A helical minibinder against a Tsi6 family immunity protein

The starting design was a 67-residue minibinder that laid its first and third helices against a mostly helical patch on its target, a Tsi6 family immunity protein from Weeksellaceae. All structures and binding effects described here, however plausible, were computed and never measured.

Target sequence: MNYKEVTTQKEYKNLLNELSVESKNFADKYPQVSIYKSIYNQINDIKNAISNNIRLSENEIYERYSIGAIAIKNFDCDQEIFGRKLQDVFGGLFEYWDMPEK

Starting binder sequence: MRRIRFLIEYIEFVIRALYAISPEEAERFYEEYEEAKRNGYSKEALEKLLDKILDIYFKIHEEKVSQ

Here is the predicted structure of the unmutated complex.
């Protein structure tokens, strides 16, 4: 497995872009599976918060985004990279503004 | 097959997430989790607890998001 944990803002933004493409592809392929569209919408909402320089509080992150819980419920995150990415994009949002740019 | 260590981390994570949207339900599940801890963690008990917490979490979260 070649997936690496995110430690910089650049890497975090790349992860967001990867998940946006992957979730869109899954949503298009399986339109009856509602979690993929939910993931896609939440990933785009995170991208918008970052681009608008909106630093959410810890409680706001937990309240607004369910992607970490979606990952736990729907994927074996030990074995499935997509699920691991969802956990990391959620967890990384708590630290994003403190990460180095590169 | 999920490992017990990951099940513990997931339960604690989802309880914390549940506290943000329903402190009353989160406290109830926290007490259930502490009871399981005192009786020793069986993998099956932790899996069932995690499933119960997740079901309630998504029901509440979807209600809040639909506003």
């Amino acid at each position: 497995m070649n997936y690496k944990e995110v430690t910089t803002q650049k890497e975090y933004k790349n992860l967001l872009n990867e998940l946006s493409v992957e979730s869109k592809n899954f949503a298009d392929k399986y339109p009856q599976v509602s979690i993929y569209k939910s993931i896609y919408n939440q990933i785009n909402d995170i991208k918008n918060a970052i681009s608008n320089n909106i630093r959410l509080s810890e409680n706001e992150i937990y309240e607004r985004y369910s992607i970490g819980a979606i990952a736990i419920k729907n994927f074996d995150c030990d074995q499935e990279i997509f699920g691991r990415k969802l956990q990391d994009v959620f967890g990384g949002l708590f630290e994003y503004w403190d990460m180095p740019e590169k | 097959m999920r490992r017990i260590r990951f099940l513990i981390e997931y339960i604690e994570f989802v309880i914390r997430a549940l506290y943000a949207i329903s402190p009353e339900e989160a406290e109830r599940f926290y007490e259930e989790y502490e009871e399981a801890k005192r009786n020793g963690y069986s993998k099956e008990a932790l899996e069932k607890l995690l499933d119960k917490i997740l079901d309630i979490y998504f029901k509440i979260h979807e209600e809040k998001v639909s506003q």

On the binder's first helix, F13 lay against target Y62, G68, A69, I72 and F90, while R16, A17 and A20 gathered around target Y62. From the third helix, Y57 and F58 together covered target S66, A69, I70 and K73. Each trial made one substitution in the reference, meaning the best design up to that point.

The first trial, Y10N, replaced a tyrosine on the binder's first helix that rested against target I72. The predicted interaction with the target benefited, and the variant became the reference. Asparagine still touched I72, so the contacts did not explain the gain. A compact polar side chain may have suited this spot better than a bulky ring.

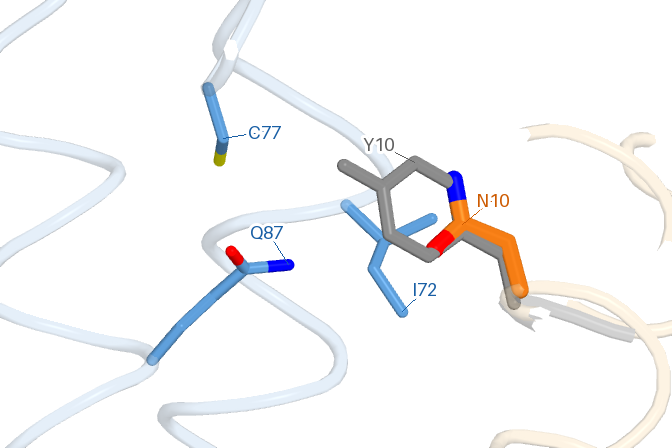
Binder substitution Y10N beside target I72, C77 and Q87, with the old side chain in gray, the new one in orange and target residues in blue. Only one of the repeated predictions is pictured each time, with dashes for its possible hydrogen bonds; the discussion ignores those that don't recur across predictions.

R2L changed an arginine in the binder's N-terminal loop. It had formed a hydrogen bond to the backbone of target I72 in the starting design, but had no steady contact in the reference. The prediction was for essentially unchanged binding, and arginine stayed. Leucine found no lasting partner either, suggesting that this position contributed little.

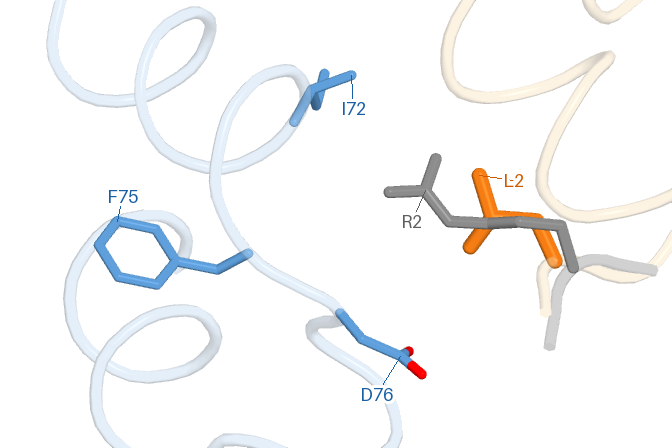
Binder substitution R2L, shown with target I72, F75 and D76.

I21H put histidine in place of a first-helix isoleucine that leaned on target E63. In the modelled complex, the variant bound less favorably than the reference and was set aside. Histidine still touched E63, but binder H61 lost its hydrogen bond to the backbone of that residue. The flat, polar ring probably fitted less well than an aliphatic group and disturbed the packing nearby.

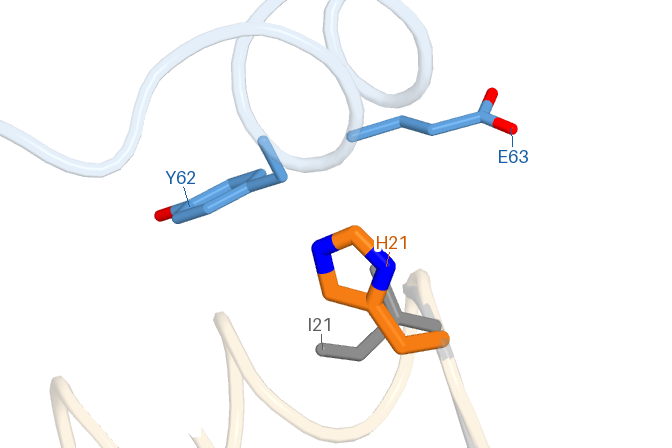
Binder substitution I21H, shown with target Y62 and E63.

M1G removed the side chain of the binder's first residue, which had no regular contact with the target. The model left affinity about where it was, and methionine was retained. Glycine also stayed clear of the target, as might be expected at a loose chain end.

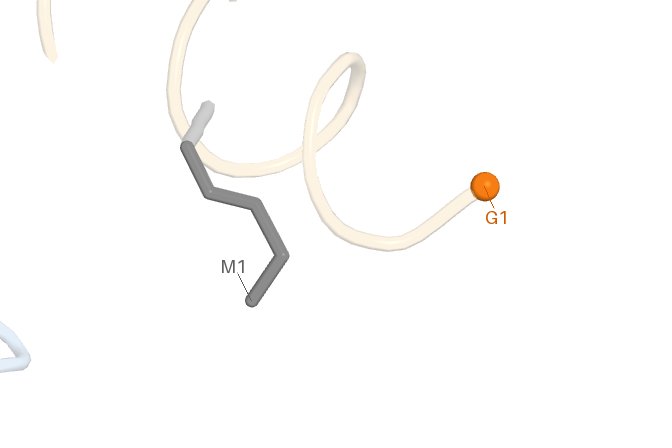
Binder substitution M1G, with the old binder laid onto the new pose and no target residue close enough to draw.

F6R exchanged a first-helix phenylalanine, which in the reference only grazed target D78, for arginine. The computed interaction improved, and the substitution joined Y10N in the reference. Arginine formed a salt bridge with D78. The likely reason was that a long, positively charged side chain could pair with this loop carboxylate, to which a nonpolar ring had little to offer.

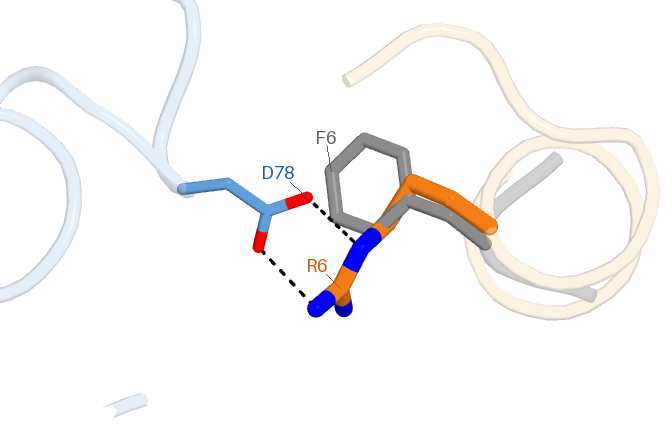
Binder substitution F6R, shown with target D78.

N10V returned to binder position 10, where asparagine touched target I72. Binding was predicted to weaken, so asparagine remained. Valine kept the I72 contact and binder F13 gained one with target Y62, but the R6 salt bridge to target D78 disappeared, as did the packing of binder L50 on I72. Since asparagine had outperformed both tyrosine and valine, the site seemed to prefer a small polar group despite its hydrophobic neighbor.

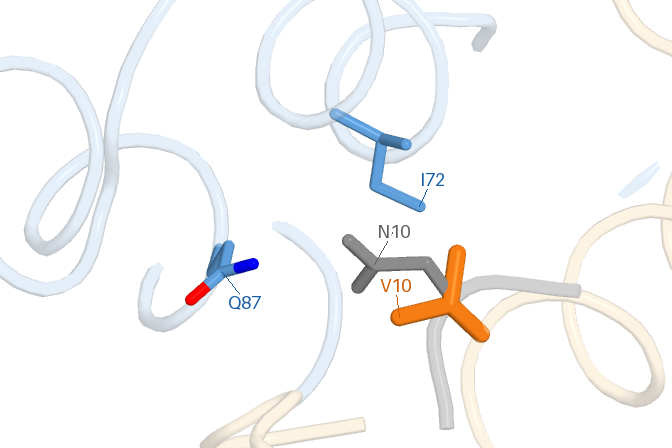
Binder substitution N10V, shown with target I72 and Q87.

V14M lengthened a first-helix side chain that had only just reached target I72. The variant bound about as favorably as the reference in the model and was not adopted. Methionine packed against target A69 and I72, and binder L54 also met I72, while binder D55 lost its salt bridge to target K73. The longer side chain apparently rearranged the interface without improving its overall fit.

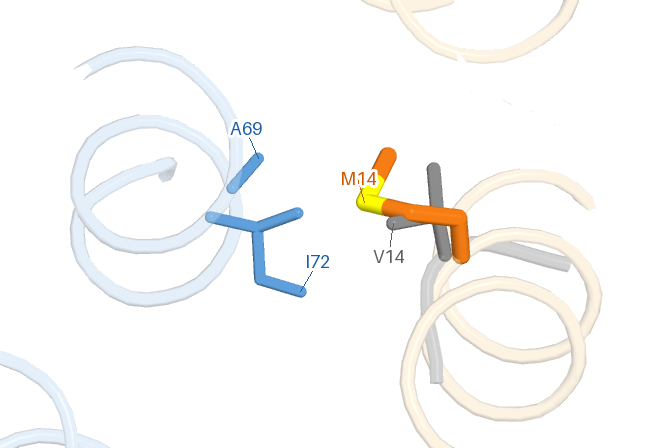
Binder substitution V14M, shown with target A69 and I72.

Y57S substituted serine for the third-helix tyrosine that covered target S66 and A69. The model put affinity far lower than before, and tyrosine was kept. The variant could not be placed on the target with confidence, so no new contacts could be assigned. Small target residues leave room for a large partner, and serine was probably too short to fill it.

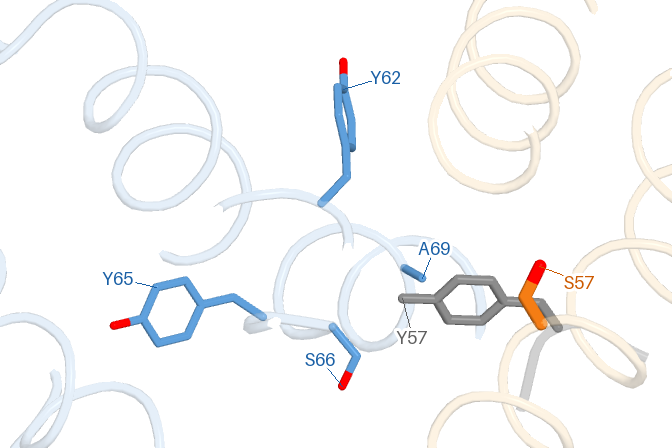
Binder substitution Y57S, shown with target Y62, Y65, S66 and A69.

Y57W tried tryptophan in place of the same tyrosine over target S66 and A69. The predicted interaction suffered greatly, and the reference stood. Tryptophan touched both residues, but binder R16 lost a salt bridge to target E58 and binder H61 came away from S66. The larger ring system may have pushed the surfaces out of register. Together with the serine result, this suggested a space closely matched to tyrosine, though the role of its hydroxyl was not tested separately.

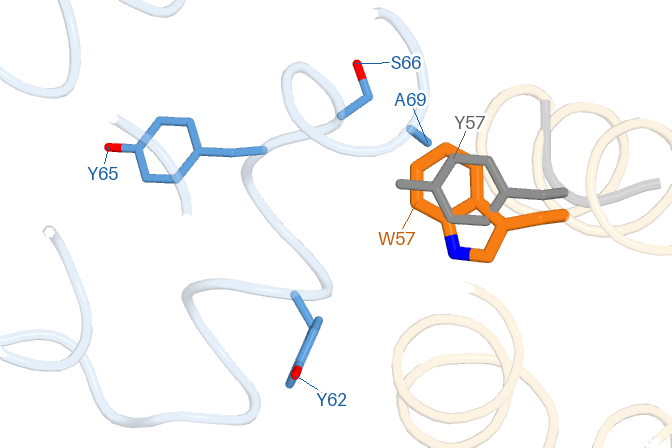
Binder substitution Y57W, shown with target Y62, Y65, S66 and A69.

H61F altered a third-helix histidine that lay against target S66 and made a hydrogen bond to the backbone of target E63. The prediction was enhanced binding, and the substitution was carried forward with Y10N and F6R. Phenylalanine gave up the hydrogen bond but spread across target R64, Y65 and S66. Its broader nonpolar contact plausibly outweighed the loss, since a hydrogen bond near the surface must compete with water and often brings little net gain.

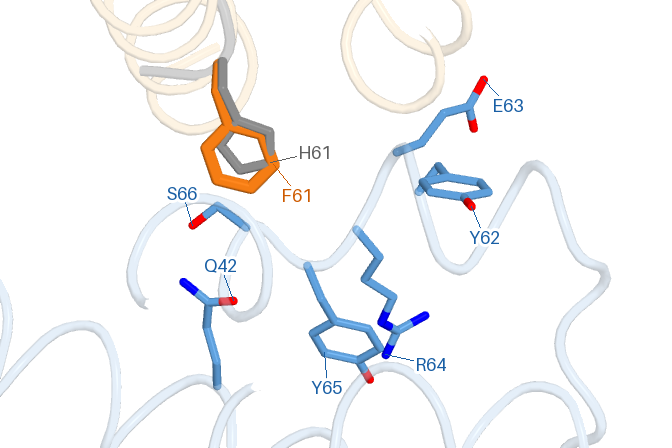
Binder substitution H61F, shown with target Q42, Y62, E63, R64, Y65 and S66.

I21L swapped the binder isoleucine resting on target E63 for its isomer. In the computed complex, the variant bound about as well as the reference, which kept isoleucine. Leucine made the same contact. Set beside the earlier histidine result, this implied that aliphatic character mattered more here than the position of the branch.

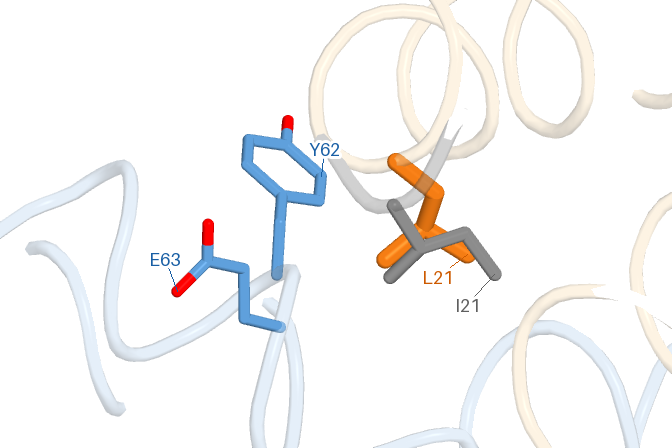
Binder substitution I21L, shown with target Y62 and E63.

A20V enlarged a first-helix alanine that sat against target Y62. Modelled affinity stayed near its previous level, and alanine was retained. Valine reached target N59 and E63 as well as Y62, and binder L54 picked up a contact with target I72. There seemed to be room for the extra methyl groups, but placing them against polar residues may have earned little.

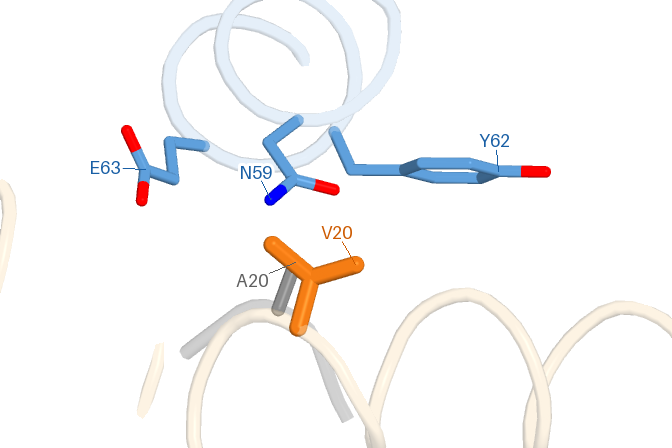
Binder substitution A20V, shown with target N59, Y62 and E63.

R16P introduced proline into the binder's first helix, replacing an arginine that paired with target E58 and lay along target Y62. The interaction was predicted to suffer, and the variant was dropped. Proline made no salt bridge and only brushed Y62. Because it lacks a backbone amide hydrogen, it may also have strained the helix, and the trial could not separate that cost from the lost contacts.

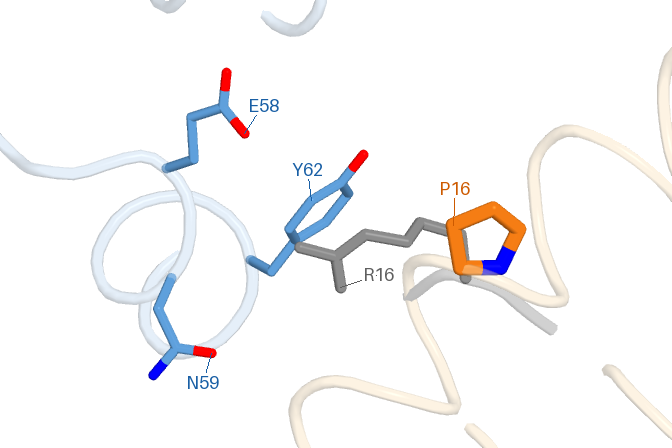
Binder substitution R16P, shown with target E58, N59 and Y62.

Y33H changed a tyrosine on the binder's second helix that had no persistent contact with the target. No real effect on binding was predicted, and the reference was left alone. Histidine made no such contact either, so the position was presumably too remote to influence recognition.

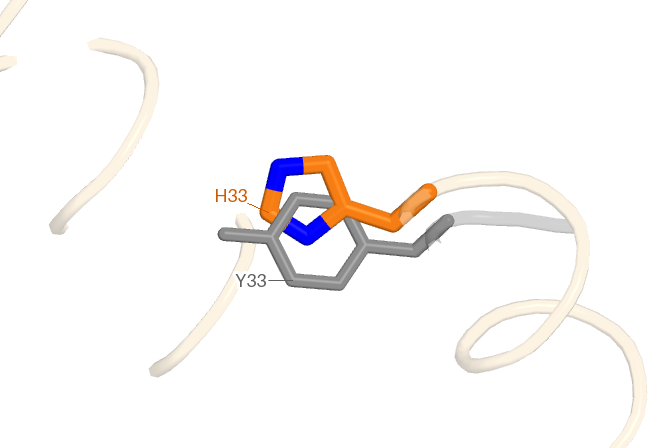
Binder substitution Y33H, with no target residue close enough to draw.

F58V put valine in place of the third-helix phenylalanine that spanned target A69, I70 and K73. The modelled variant bound less favorably than the reference, so phenylalanine stayed. Valine touched only K73. Binder L54 gained contacts with target A69 and I72, while binder I21 lost its contact with target E63. The shift apparently could not make up for the ring's coverage of the nonpolar surface at A69 and I70.

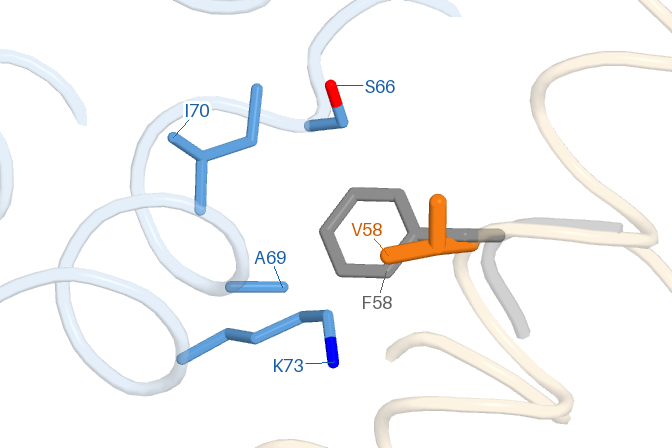
Binder substitution F58V, shown with target S66, A69, I70 and K73.

D55S replaced the third-helix aspartate that formed a salt bridge with target K73. The model left affinity much as it was, and the substitution was not carried forward. Serine had no steady contact with the target. The ion pair was probably worth little more than the hydration its two charges gave up, a reading consistent with its harmless loss in V14M.

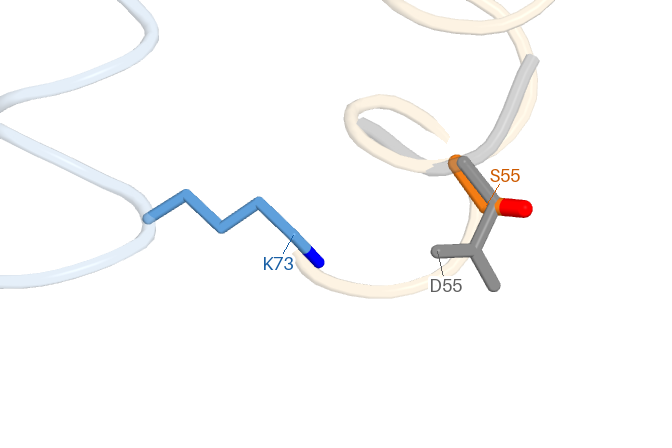
Binder substitution D55S, shown with target K73.

The best design overall combined Y10N, F6R and H61F. It had a confidently modelled interface and was predicted to bind far better than the starting design.

Final binder sequence: MRRIRRLIENIEFVIRALYAISPEEAERFYEEYEEAKRNGYSKEALEKLLDKILDIYFKIFEEKVSQ

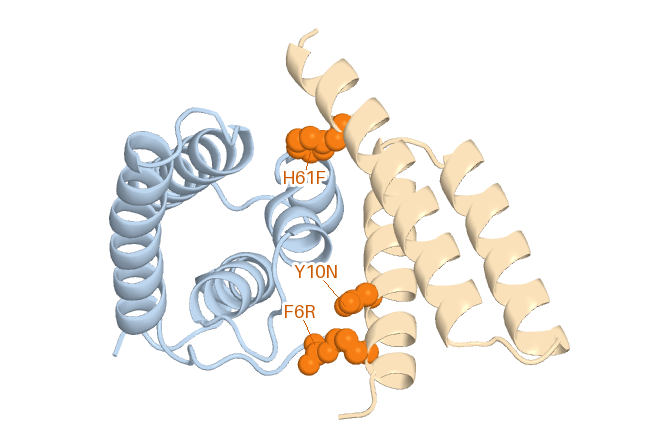
The whole final complex, with the target in pale blue, the binder in pale orange and the side chains changed by F6R, Y10N and H61F as orange spheres.

Against this target, the predictions favored a row of aromatic side chains on the binder's third helix: tyrosine at 57 over target S66 and A69, phenylalanine at 58 over A69, I70 and K73, and phenylalanine at 61 over R64, Y65 and S66. On the first helix, they favored arginines at 6 and 16 to meet target D78 and E58, a small polar asparagine at 10 beside target I72, and isoleucine or leucine at 21 against target E63. Binder F13, A17, L50 and L54 also lined the interface, but were never varied.

The predictions argued most strongly against shrinking binder Y57 to serine or enlarging it to tryptophan, and also against valine at 10 or 58, histidine at 21 and proline at 16. They were indifferent to the changes tried at binder positions 1, 2 and 33, to added bulk at 14 and 20, and to losing the salt bridge at 55. Additional contacts were therefore no guarantee of better predicted binding, which appeared to depend on matching the size and chemistry of each side chain to its own part of the target.